Mutating a minibinder against a polyketide cyclase

The target is a polyketide cyclase, shown here as a sequence that may be only one domain of it.

Target sequence: MTNDRTLSLSTVSATINAPIEKVDIADWLFHIPDAEYQRCSHAHIAAGTTTTDDGRPMSINVEMIGDAFVVQHYIGEVRQSDFCRMVSISDSISPTGRNKLQVVWELRVRKVDDQTCEFTNHIHSSAIDQTLAFLAEHGIPFEQARASRQQASHAHNQEETPKFAKSIERRALGIPTGLTNGEKQ
Starting binder sequence: MRIRESDIERLIELLERRFREAGVEIDEERLKRAIEEFFKSNPPITVDEVEDLLIYIAYELPMSSDRDVQKQFFKVLFKTIEELYAMLLKLR

Computed backbone of the complex, before any changes:
């Protein structure tokens, strides 16, 4: 069972009310304004982008998950209009100490009809050697870390995914960030 | 590229000011010591080193038990370090 290094695996979908031809996941991911990122979850603290030393674009997300401050250093292995695969060796800072883990973040959109798409947010976090060393050093059983991470990750995914879908929709339709036309009853 | 001693002093002053403006109390002597210690080995200025600086500072300063204060602390820290990165990697 547990030679697998998976700490969490979560998939959540939401509707984007825009034609798929107007949706560009990679464009959205690398250009989402910091303030809009923060509006997508109570747990989101800040977002930014940078370029790695070897020239690859990096998307940085800063968020609180449980009692941990987490910095995601996402590098795109696939950056397409309908699919992004982002990989990070993330830093986690909590009262117990500094830790690291791998996070793979995959965003996908598929056409449903001429006016709508299905957006899917998939998050897979895994222990690396440093993660395992940290757990052993602090006497934390892997299964306990897995259960805790799974619960926190899935709850966060459920909160953020519909908000991300609306953010992508607004960008696809050219709706300015911070103005929510027709969102009220 | 290597950070100059005058840039280290400017970073410390900038962080202290931004924490004060945000109403986040910090141990300014401890902040100064953490930044000075990080740069003691005169590391090259790279994306990895700037990201490591953020994590190093966050680990060295005591964290508030108030979650809203924690969020504001990390927001100020991240945004200030991001600006430093942008300045230092603007090459001629």
């Amino acid at each position: 069972m547990t030679n697998d290094r998976t700490l969490s695996l979560s998939t959540v979908s939401a509707t984007i009310n825009a034609p798929i031809e107007k949706v560009d996941i990679a464009d959205w991911l690398f250009h989402i304004p910091d303030a809009e990122y923060q509006r997508c979850s109570h747990a989101h603290i800040a977002a930014g982008t940078t370029t790695t030393d070897d020239g690859r674009p990096m998307s940085i997300n800063v968020e609180m998950i449980g009692d941990a401050f987490v910095v995601q250093h996402y590098i795109g292995e696939v950056r397409q209009s309908d699919f992004c695969r982002m990989v990070s060796i993330s830093d986690s800072i909590s009262p117990t100490g500094r830790n690291k883990l791998q996070v793979v973040w995959e965003l996908r959109v598929r056409k449903v009809d001429d006016q709508t798409c299905e957006f899917t947010n998939h998050i897979h976090s895994s222990a690396i050697d440093q993660t395992l060393a940290f757990l052993a050093e602090h006497g934390i059983p892997f299964e306990q870390a897995r259960a805790s991470r799974q619960q926190a990750s899935h709850a966060h995914n459920q909160e953020e995914t519909p908000k991300f879908a609306k953010s992508i929709e607004r960008r696809a339709l050219g709706i300015p960030t911070g103005l929510t036309n027709g969102e009220k009853q | 590229m290597r950070i100059r001693e005058s840039d280290i002093e400017r970073l410390i002053e900038l962080l202290e000011r931004r924490f004060r403006e945000a109403g986040v109390e910090i141990d300014e002597e401890r902040l100064k010591r953490a930044i000075e210690e990080f740069f003691k080995s005169n590391p090259p200025i790279t994306v990895d080193e700037v990201e490591d600086l953020l994590i190093y500072i966050a680990y060295e300063l005591p964290m508030s038990s108030d979650r809203d204060v924690q969020k504001q602390f990390f927001k100020v820290l991240f945004k200030t370090i991001e600006e430093l990165y942008a300045m230092l990697l603007k090459l001629r």

All the structures here, and all the effects on binding, come from a structure prediction model; none has been measured in a laboratory.

1. What happens when the starting design, our first parent, takes T46S and F74L together? In the binder, T46 sits in a loop against target D53, and F74 sits on helix 4 against target F69. Predicted affinity decreases. S46 hardly reaches D53, while L74 still touches F69 and adds I45. Serine is smaller than threonine and leucine lacks an aromatic ring, so weaker packing is a plausible cause, though the two mutations cannot be separated. The parent stays.

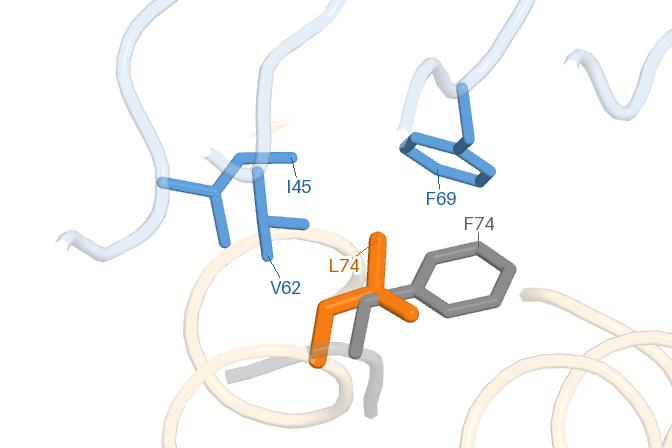
Close-up of F74L, with the old side chain in gray, the new one in orange and target residues I45, V62 and F69 in blue. Dashes in these pictures mark polar contacts in a single prediction; some don't hold up in repeat predictions, and the text doesn't count them.

2. Can two conservative swaps on helix 3, D52E and I55V, change anything? Binder D52 forms a salt bridge with target R98, and I55 packs against D91, I93 and R98. Predicted affinity is essentially unchanged, so the parent stays. E52 keeps the salt bridge, although it also lies near the like-charged D91, and V55 touches the same three residues as before. Probably the pair is neutral because an acid replaces an acid and a nonpolar side chain replaces another.

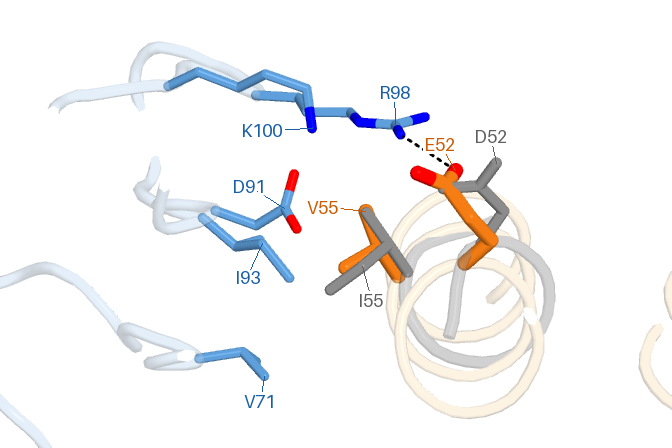
Close-up of I55V and D52E near target residues V71, D91, I93, R98 and K100.

3. How does the parent respond to A58E on helix 3 and K75R on helix 4? A58 only grazes target I93, while K75 packs against Q38 and hydrogen-bonds to it. The mutant is expected to have reduced affinity, and the parent is kept. Neither new side chain can be placed reliably, so the contacts give no firm explanation. One possibility is that a charged, larger glutamate is a poor neighbor for nonpolar I93.

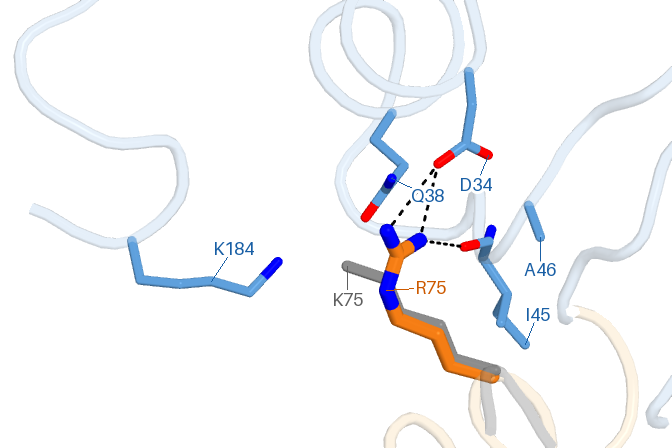
Close-up of K75R near target residues D34, Q38, I45, A46 and K184.

4. What if binder E51, which packs against target H73 from helix 3, becomes tyrosine, while E82, which just brushes G48 and T49 from helix 4, is shortened to aspartate? With E51Y and E82D, predicted affinity increases greatly, and this mutant becomes the new parent. Y51 now packs against I60, V71 and H73, and D82 hydrogen-bonds to T50. The whole pose shifts too: R67 gains a hydrogen bond to the backbone of H42, while I55 loses contact with I93 and R98. A large aromatic ring probably suits this partly nonpolar patch better than a charged side chain, but the share owed to each mutation is unknown.

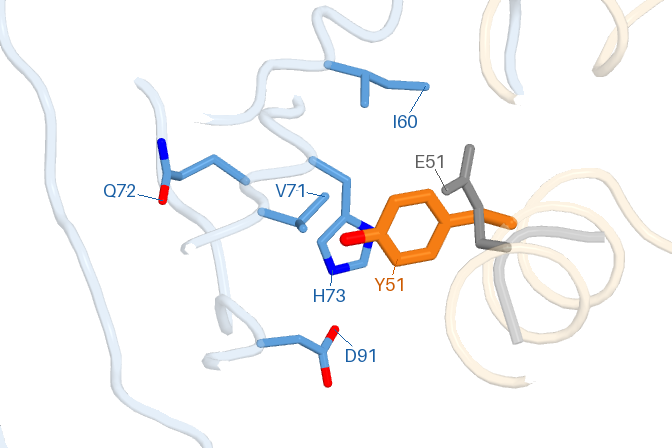
Close-up of E51Y near target residues I60, V71, Q72, H73 and D91.

5. Would more nonpolar bulk help the new parent? This mutant carries A58F, at the helix 3 position that grazes target I93, and I81L, at a helix 4 position that packs against T50. Its predicted affinity falls sharply, so the parent is retained. F58 does pack against I93, but L81 has no steady contact, the pose shifts, and R67 loses both H42 and I45. The added bulk at position 58 may be what disturbs the fit.

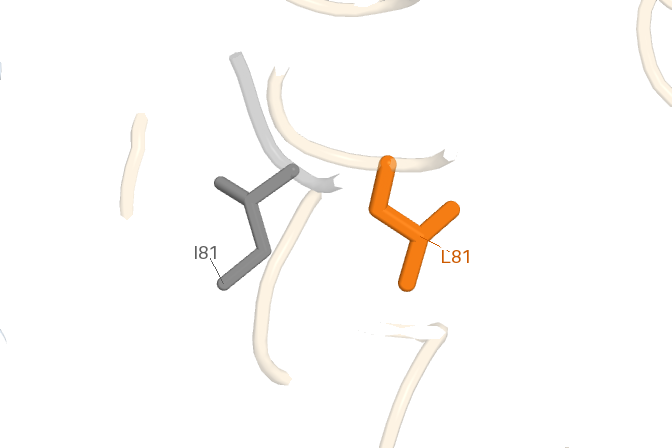
Close-up of I81L, with the old binder laid onto the new pose and no target residue close enough to be drawn.

6. Is a bigger aromatic ring useful at binder position 59, and can position 82 reverse its charge? The mutations are Y59W and D82R. Y59, on helix 3, packs against target I93, G97 and R98; D82, on helix 4, hydrogen-bonds to T50. The mutant is expected to bind far more weakly, and the parent remains. W59 touches the same three residues as before, whereas R82 loses the hydrogen bond and R67 again lets go of H42 and I45. The lost polar contacts offer a likely, if partial, explanation.

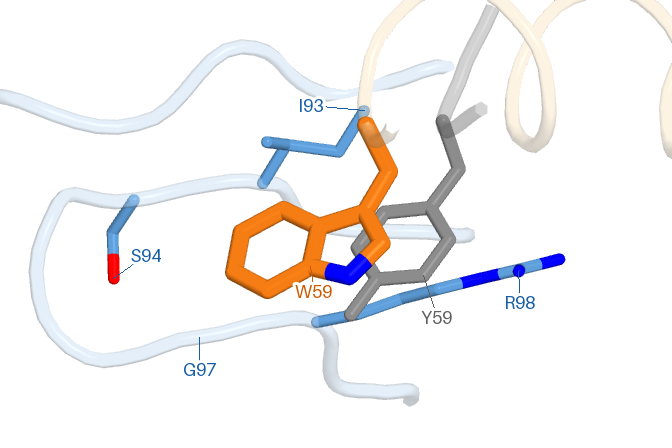
Close-up of Y59W near target residues I93, S94, G97 and R98.

7. What do M63K and Y85F do in combination? M63 lies in a binder loop against target F69, and Y85, on helix 4, hydrogen-bonds to D53. Predicted affinity decreases, and the parent holds its place. K63 has no steady contact, and F85 packs against T50 and I60 without the old hydrogen bond. Other contacts appear, including a salt bridge from D52 to R98, but they evidently do not compensate. Charged lysine is probably a poor substitute for methionine beside aromatic F69.

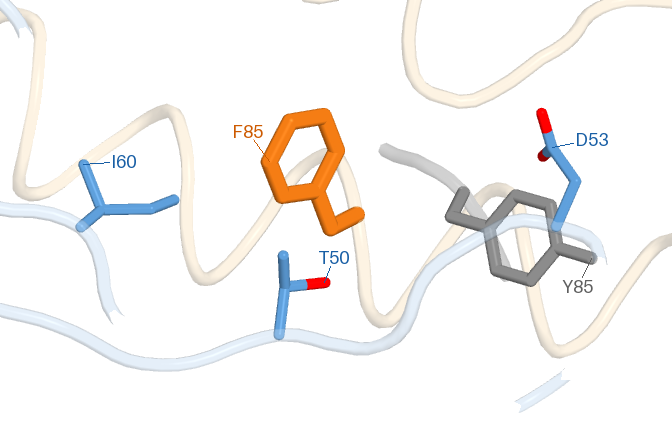
Close-up of Y85F near target residues T50, D53 and I60.

8. Next come three mutations at once: N42K, R67L and Y85K. N42 is a binder loop residue without steady contact. R67 hydrogen-bonds to the backbone of target H42 and packs against I45, and Y85 hydrogen-bonds to D53. How does the mutant fare? Its predicted affinity drops heavily, leaving the parent in place. K85 gains a hydrogen bond to T50, but L67 now packs against F69 instead of holding H42. Leucine's side chain cannot form hydrogen bonds, which may account for part of the loss.

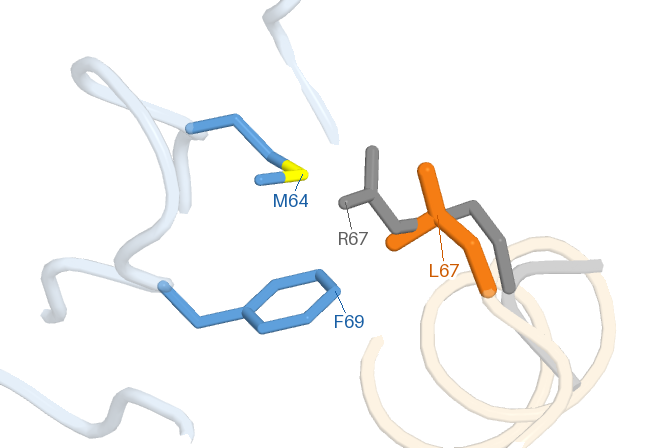
Close-up of R67L near target residues M64 and F69, with the old binder laid onto the new pose.

9. Can the parent absorb Y59N, M63I and R67E together? Y59 packs against target I93, G97 and R98, M63 against F69, and R67 holds H42 and I45. The answer is a large decrease in predicted affinity, and the parent carries on. N59 keeps only R98, I63 merely grazes I93, and E67 moves to M64. Small, polar asparagine offers less nonpolar surface than tyrosine, and glutamate reverses arginine's charge; either could contribute.

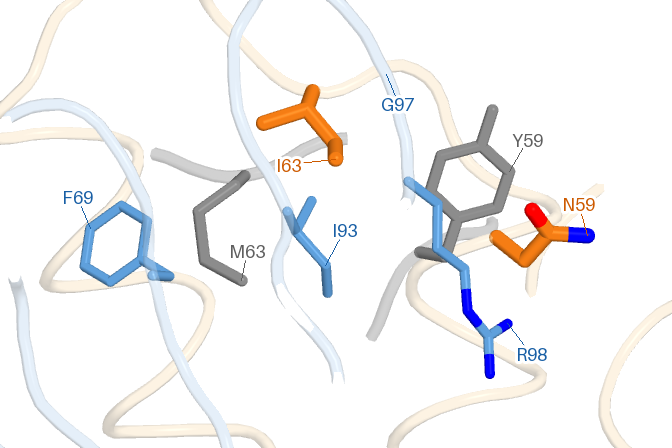
Close-up of Y59N and M63I near target residues F69, I93, G97 and R98.

10. How much depends on the side chains of R67 and I81, both on binder helix 4? R67A and I81V trim them: the first holds the backbone of target H42 and packs against I45, and the second packs against T50. Affinity is expected to fall steeply, so the parent is unchanged. Neither new residue keeps a steady contact, and D82 loses its hydrogen bond to T50 as the pose shifts. Alanine is probably too short to replace arginine's reach.

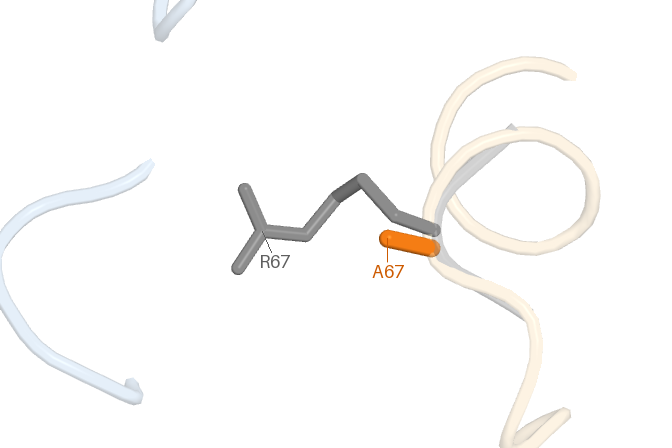
Close-up of R67A, with the old binder laid onto the new pose and no target residue close enough to be drawn.

11. What follows if two helix 4 residues both become arginine, through K71R and F78R? K71 packs against target Q38 and I45. F78 is buried among A46, A47, I60, N61, V62 and V71. Predicted affinity decreases drastically, and the parent survives. Neither arginine has a reliable position, so no new contacts can be named. A charge placed in F78's largely nonpolar surroundings is the likeliest problem.

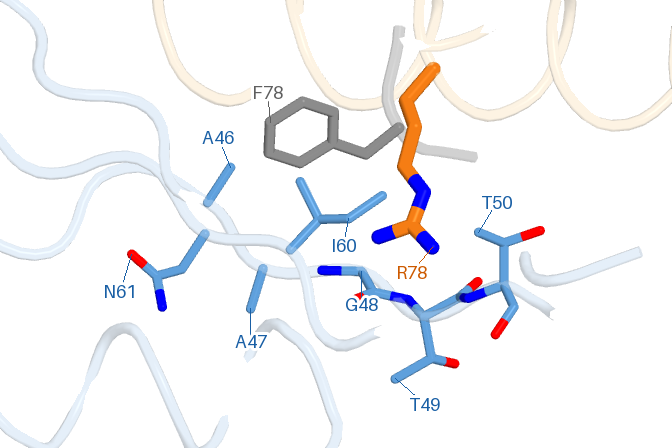
Close-up of F78R, laid onto the parent's pose, near target residues A46, A47, G48, T49, T50, I60 and N61.

12. Does it matter if Q70 loses its polarity and K75 its positive charge? In the mutant with Q70L and K75D, the first position packs against target F69 and the second just brushes D34 and A46. Affinity is predicted to be far lower, and the parent stays. L70 still touches F69, so that contact reveals little. D75, however, sits close to D34, and repulsion between two negative charges is a reasonable suspect.

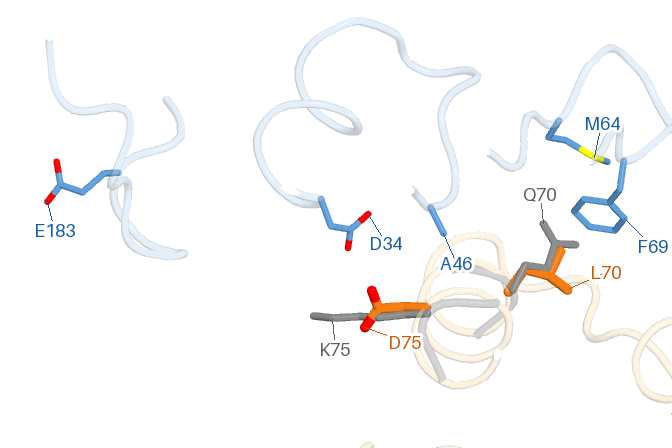
Close-up of K75D and Q70L near target residues D34, A46, M64, F69 and E183.

13. What becomes of the parent with Y59M, K75G and Y85K? Y59 packs against target I93, G97 and R98, K75 brushes D34 and A46, and Y85 hydrogen-bonds to D53. This time predicted affinity increases, and the mutant becomes the parent. M59 keeps I93 and R98, G75 barely meets A46, and K85 hydrogen-bonds to T50 and T51. Elsewhere, D52 forms a salt bridge with R98 and I55 packs against I93 and R98, though T46 leaves D53. Lysine's new polar contacts may help, but the three mutations are not separated.

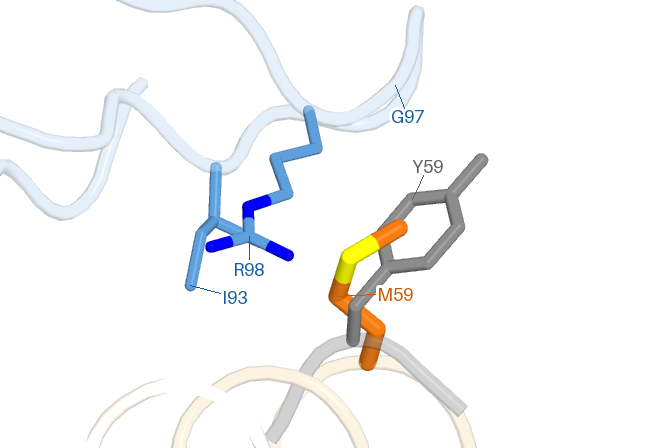
Close-up of Y59M near target residues I93, G97 and R98.

14. Is there room for three more aromatic residues, through V47Y, M63F and K71Y? V47 packs against target T52 and D53 and makes a backbone hydrogen bond to D53; M63 packs against F69, and K71 against Q38 and I45. The mutant is expected to have much lower affinity, so the parent stands. Y47 keeps the backbone bond, and Y71 gains several contacts, including a hydrogen bond to the backbone of H42. F63, though, loses its steady contact, and the pose shifts. The added bulk may force that movement.

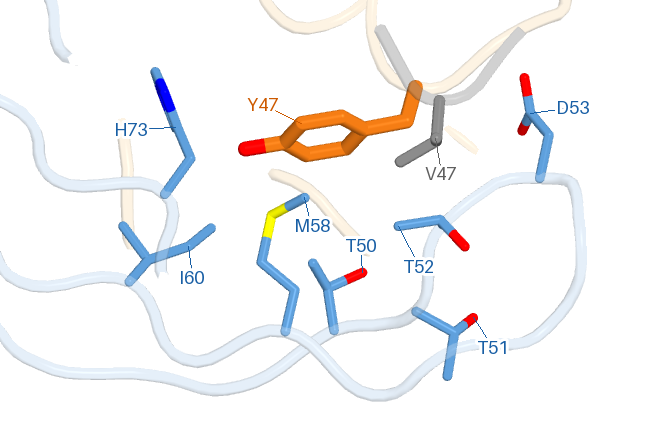
Close-up of V47Y near target residues T50, T51, T52, D53, M58, I60 and H73.

15. Can valine stand in at two positions, with Y51V and I81V? Y51 packs against target V71, H73 and D91, with hydrogen bonds to D91 and the backbone of V71. I81 packs against T50. Predicted affinity decreases, and the parent is kept. V81 retains T50 and adds I60, but V51 keeps only H73. Valine has neither the ring nor the hydroxyl of tyrosine, a likely reason for the loss.

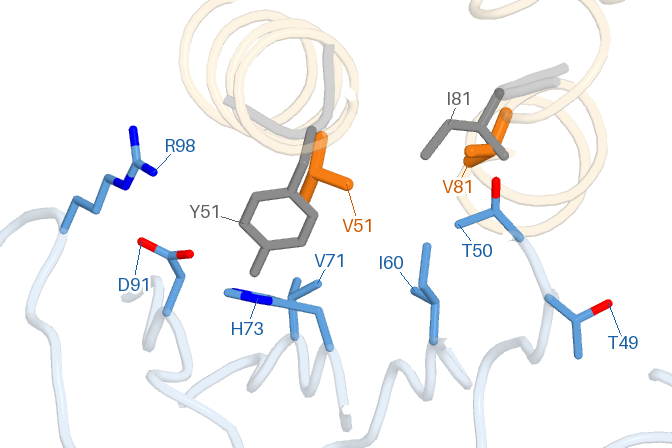
Close-up of Y51V and I81V near target residues T49, T50, I60, V71, H73, D91 and R98.

16. How do smaller side chains do at binder positions 71 and 78? The mutations are K71A and F78I; K71 packs against target Q38 and I45, and F78 against I60, V62 and V71. Predicted affinity barely moves, so the parent remains. A71 still touches I45, and I78 packs against A46, A47, G48 and I60. K79 loses its salt bridge with D34, apparently without a net penalty here. Isoleucine probably works because it is still nonpolar.

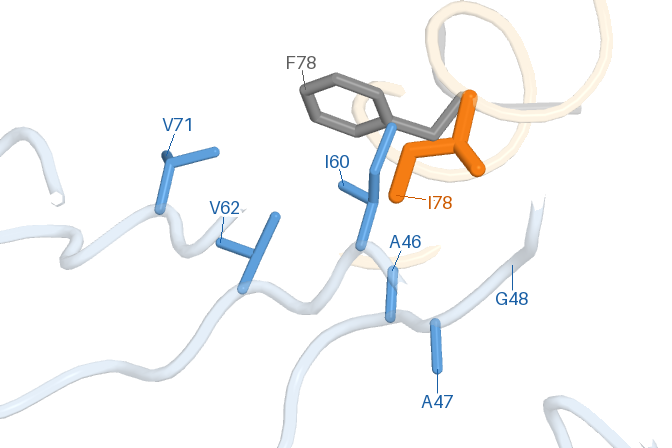
Close-up of F78I near target residues A46, A47, G48, I60, V62 and V71.

17. What if F78 becomes methionine, while V50I alters a position without steady contact and K79L removes the lysine that forms a salt bridge with target D34? Affinity is expected to be reduced, and the parent is not replaced. M78 still packs against A46, A47, I60 and V62, but L79 has no steady contact. Losing the charge opposite D34 may contribute, although the previous mutant shows that this salt bridge can vanish without clear harm.

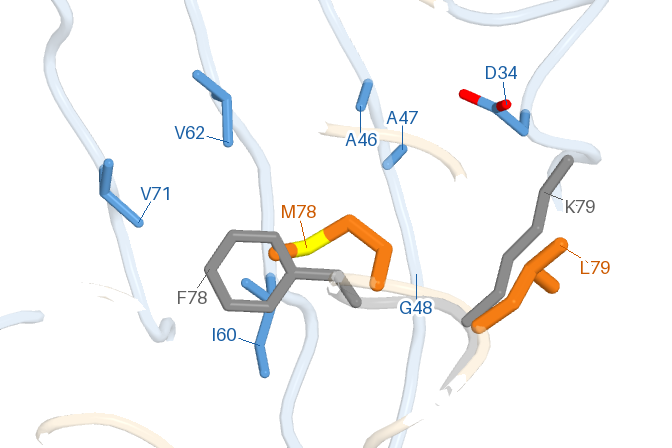
Close-up of F78M and K79L near target residues D34, A46, A47, G48, I60, V62 and V71.

18. Does R67D matter if K79R keeps a positive charge opposite target D34? R67 holds the backbone of H42 and packs against I45, while K79 forms the salt bridge with D34. Predicted affinity decreases severely, and the parent stays. R79 preserves the salt bridge, but D67 makes no steady contact, even though K71 picks up a hydrogen bond to the backbone of H42. The shorter, negatively charged aspartate is probably the weak point.

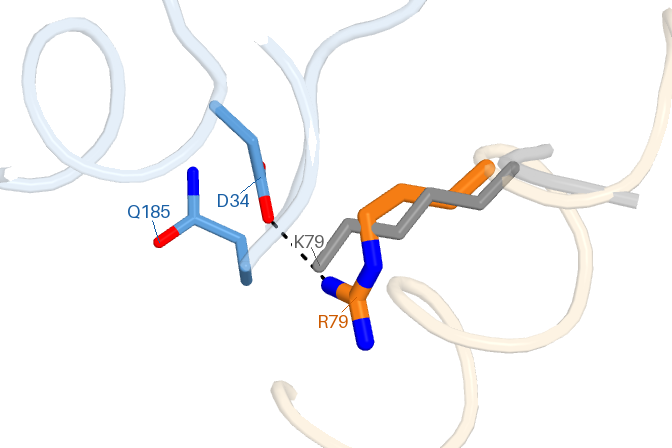
Close-up of K79R near target residues D34 and Q185.

The overall best is the mutant from paragraph 13. It carries E51Y, Y59M, K75G, E82D and Y85K, and its predicted affinity is far above that of the starting design.

Final binder sequence: MRIRESDIERLIELLERRFREAGVEIDEERLKRAIEEFFKSNPPITVDEVYDLLIYIAMELPMSSDRDVQKQFFGVLFKTIDELKAMLLKLR

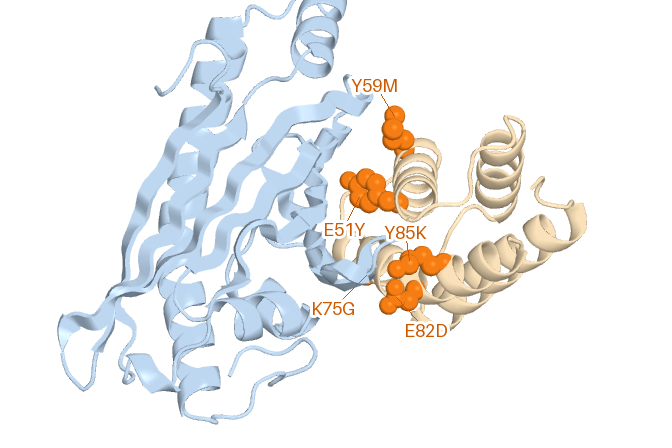
The whole final complex, with the target in pale blue, the binder in pale orange and the side chains that differ from the start as orange spheres.

What does this target want from a binder? The predictions favor a nonpolar core with polar contacts around it. On helix 3, position 51 favors tyrosine, packed near V71 and H73, over glutamate or valine. Position 59 does best with methionine; tryptophan and asparagine both appear in much weaker mutants. Position 58 is best left as small alanine, and an acid at 52 can pair with R98. In the loop, M63 outlasts lysine, isoleucine and phenylalanine.

On helix 4, R67 looks most demanding: leucine, glutamate, alanine and aspartate all come with large losses. Position 78 needs a nonpolar side chain, and isoleucine seems as acceptable as phenylalanine. Aspartate at 82 and lysine at 85 offer hydrogen bonds to the threonines around T50, though lysine at 85 also appears in a failed combination. Things to avoid are a charge at 78, an acid near D34 and extra bulk at 58. Most of these mutations were tested in company, so each lesson is a lean, not a proof.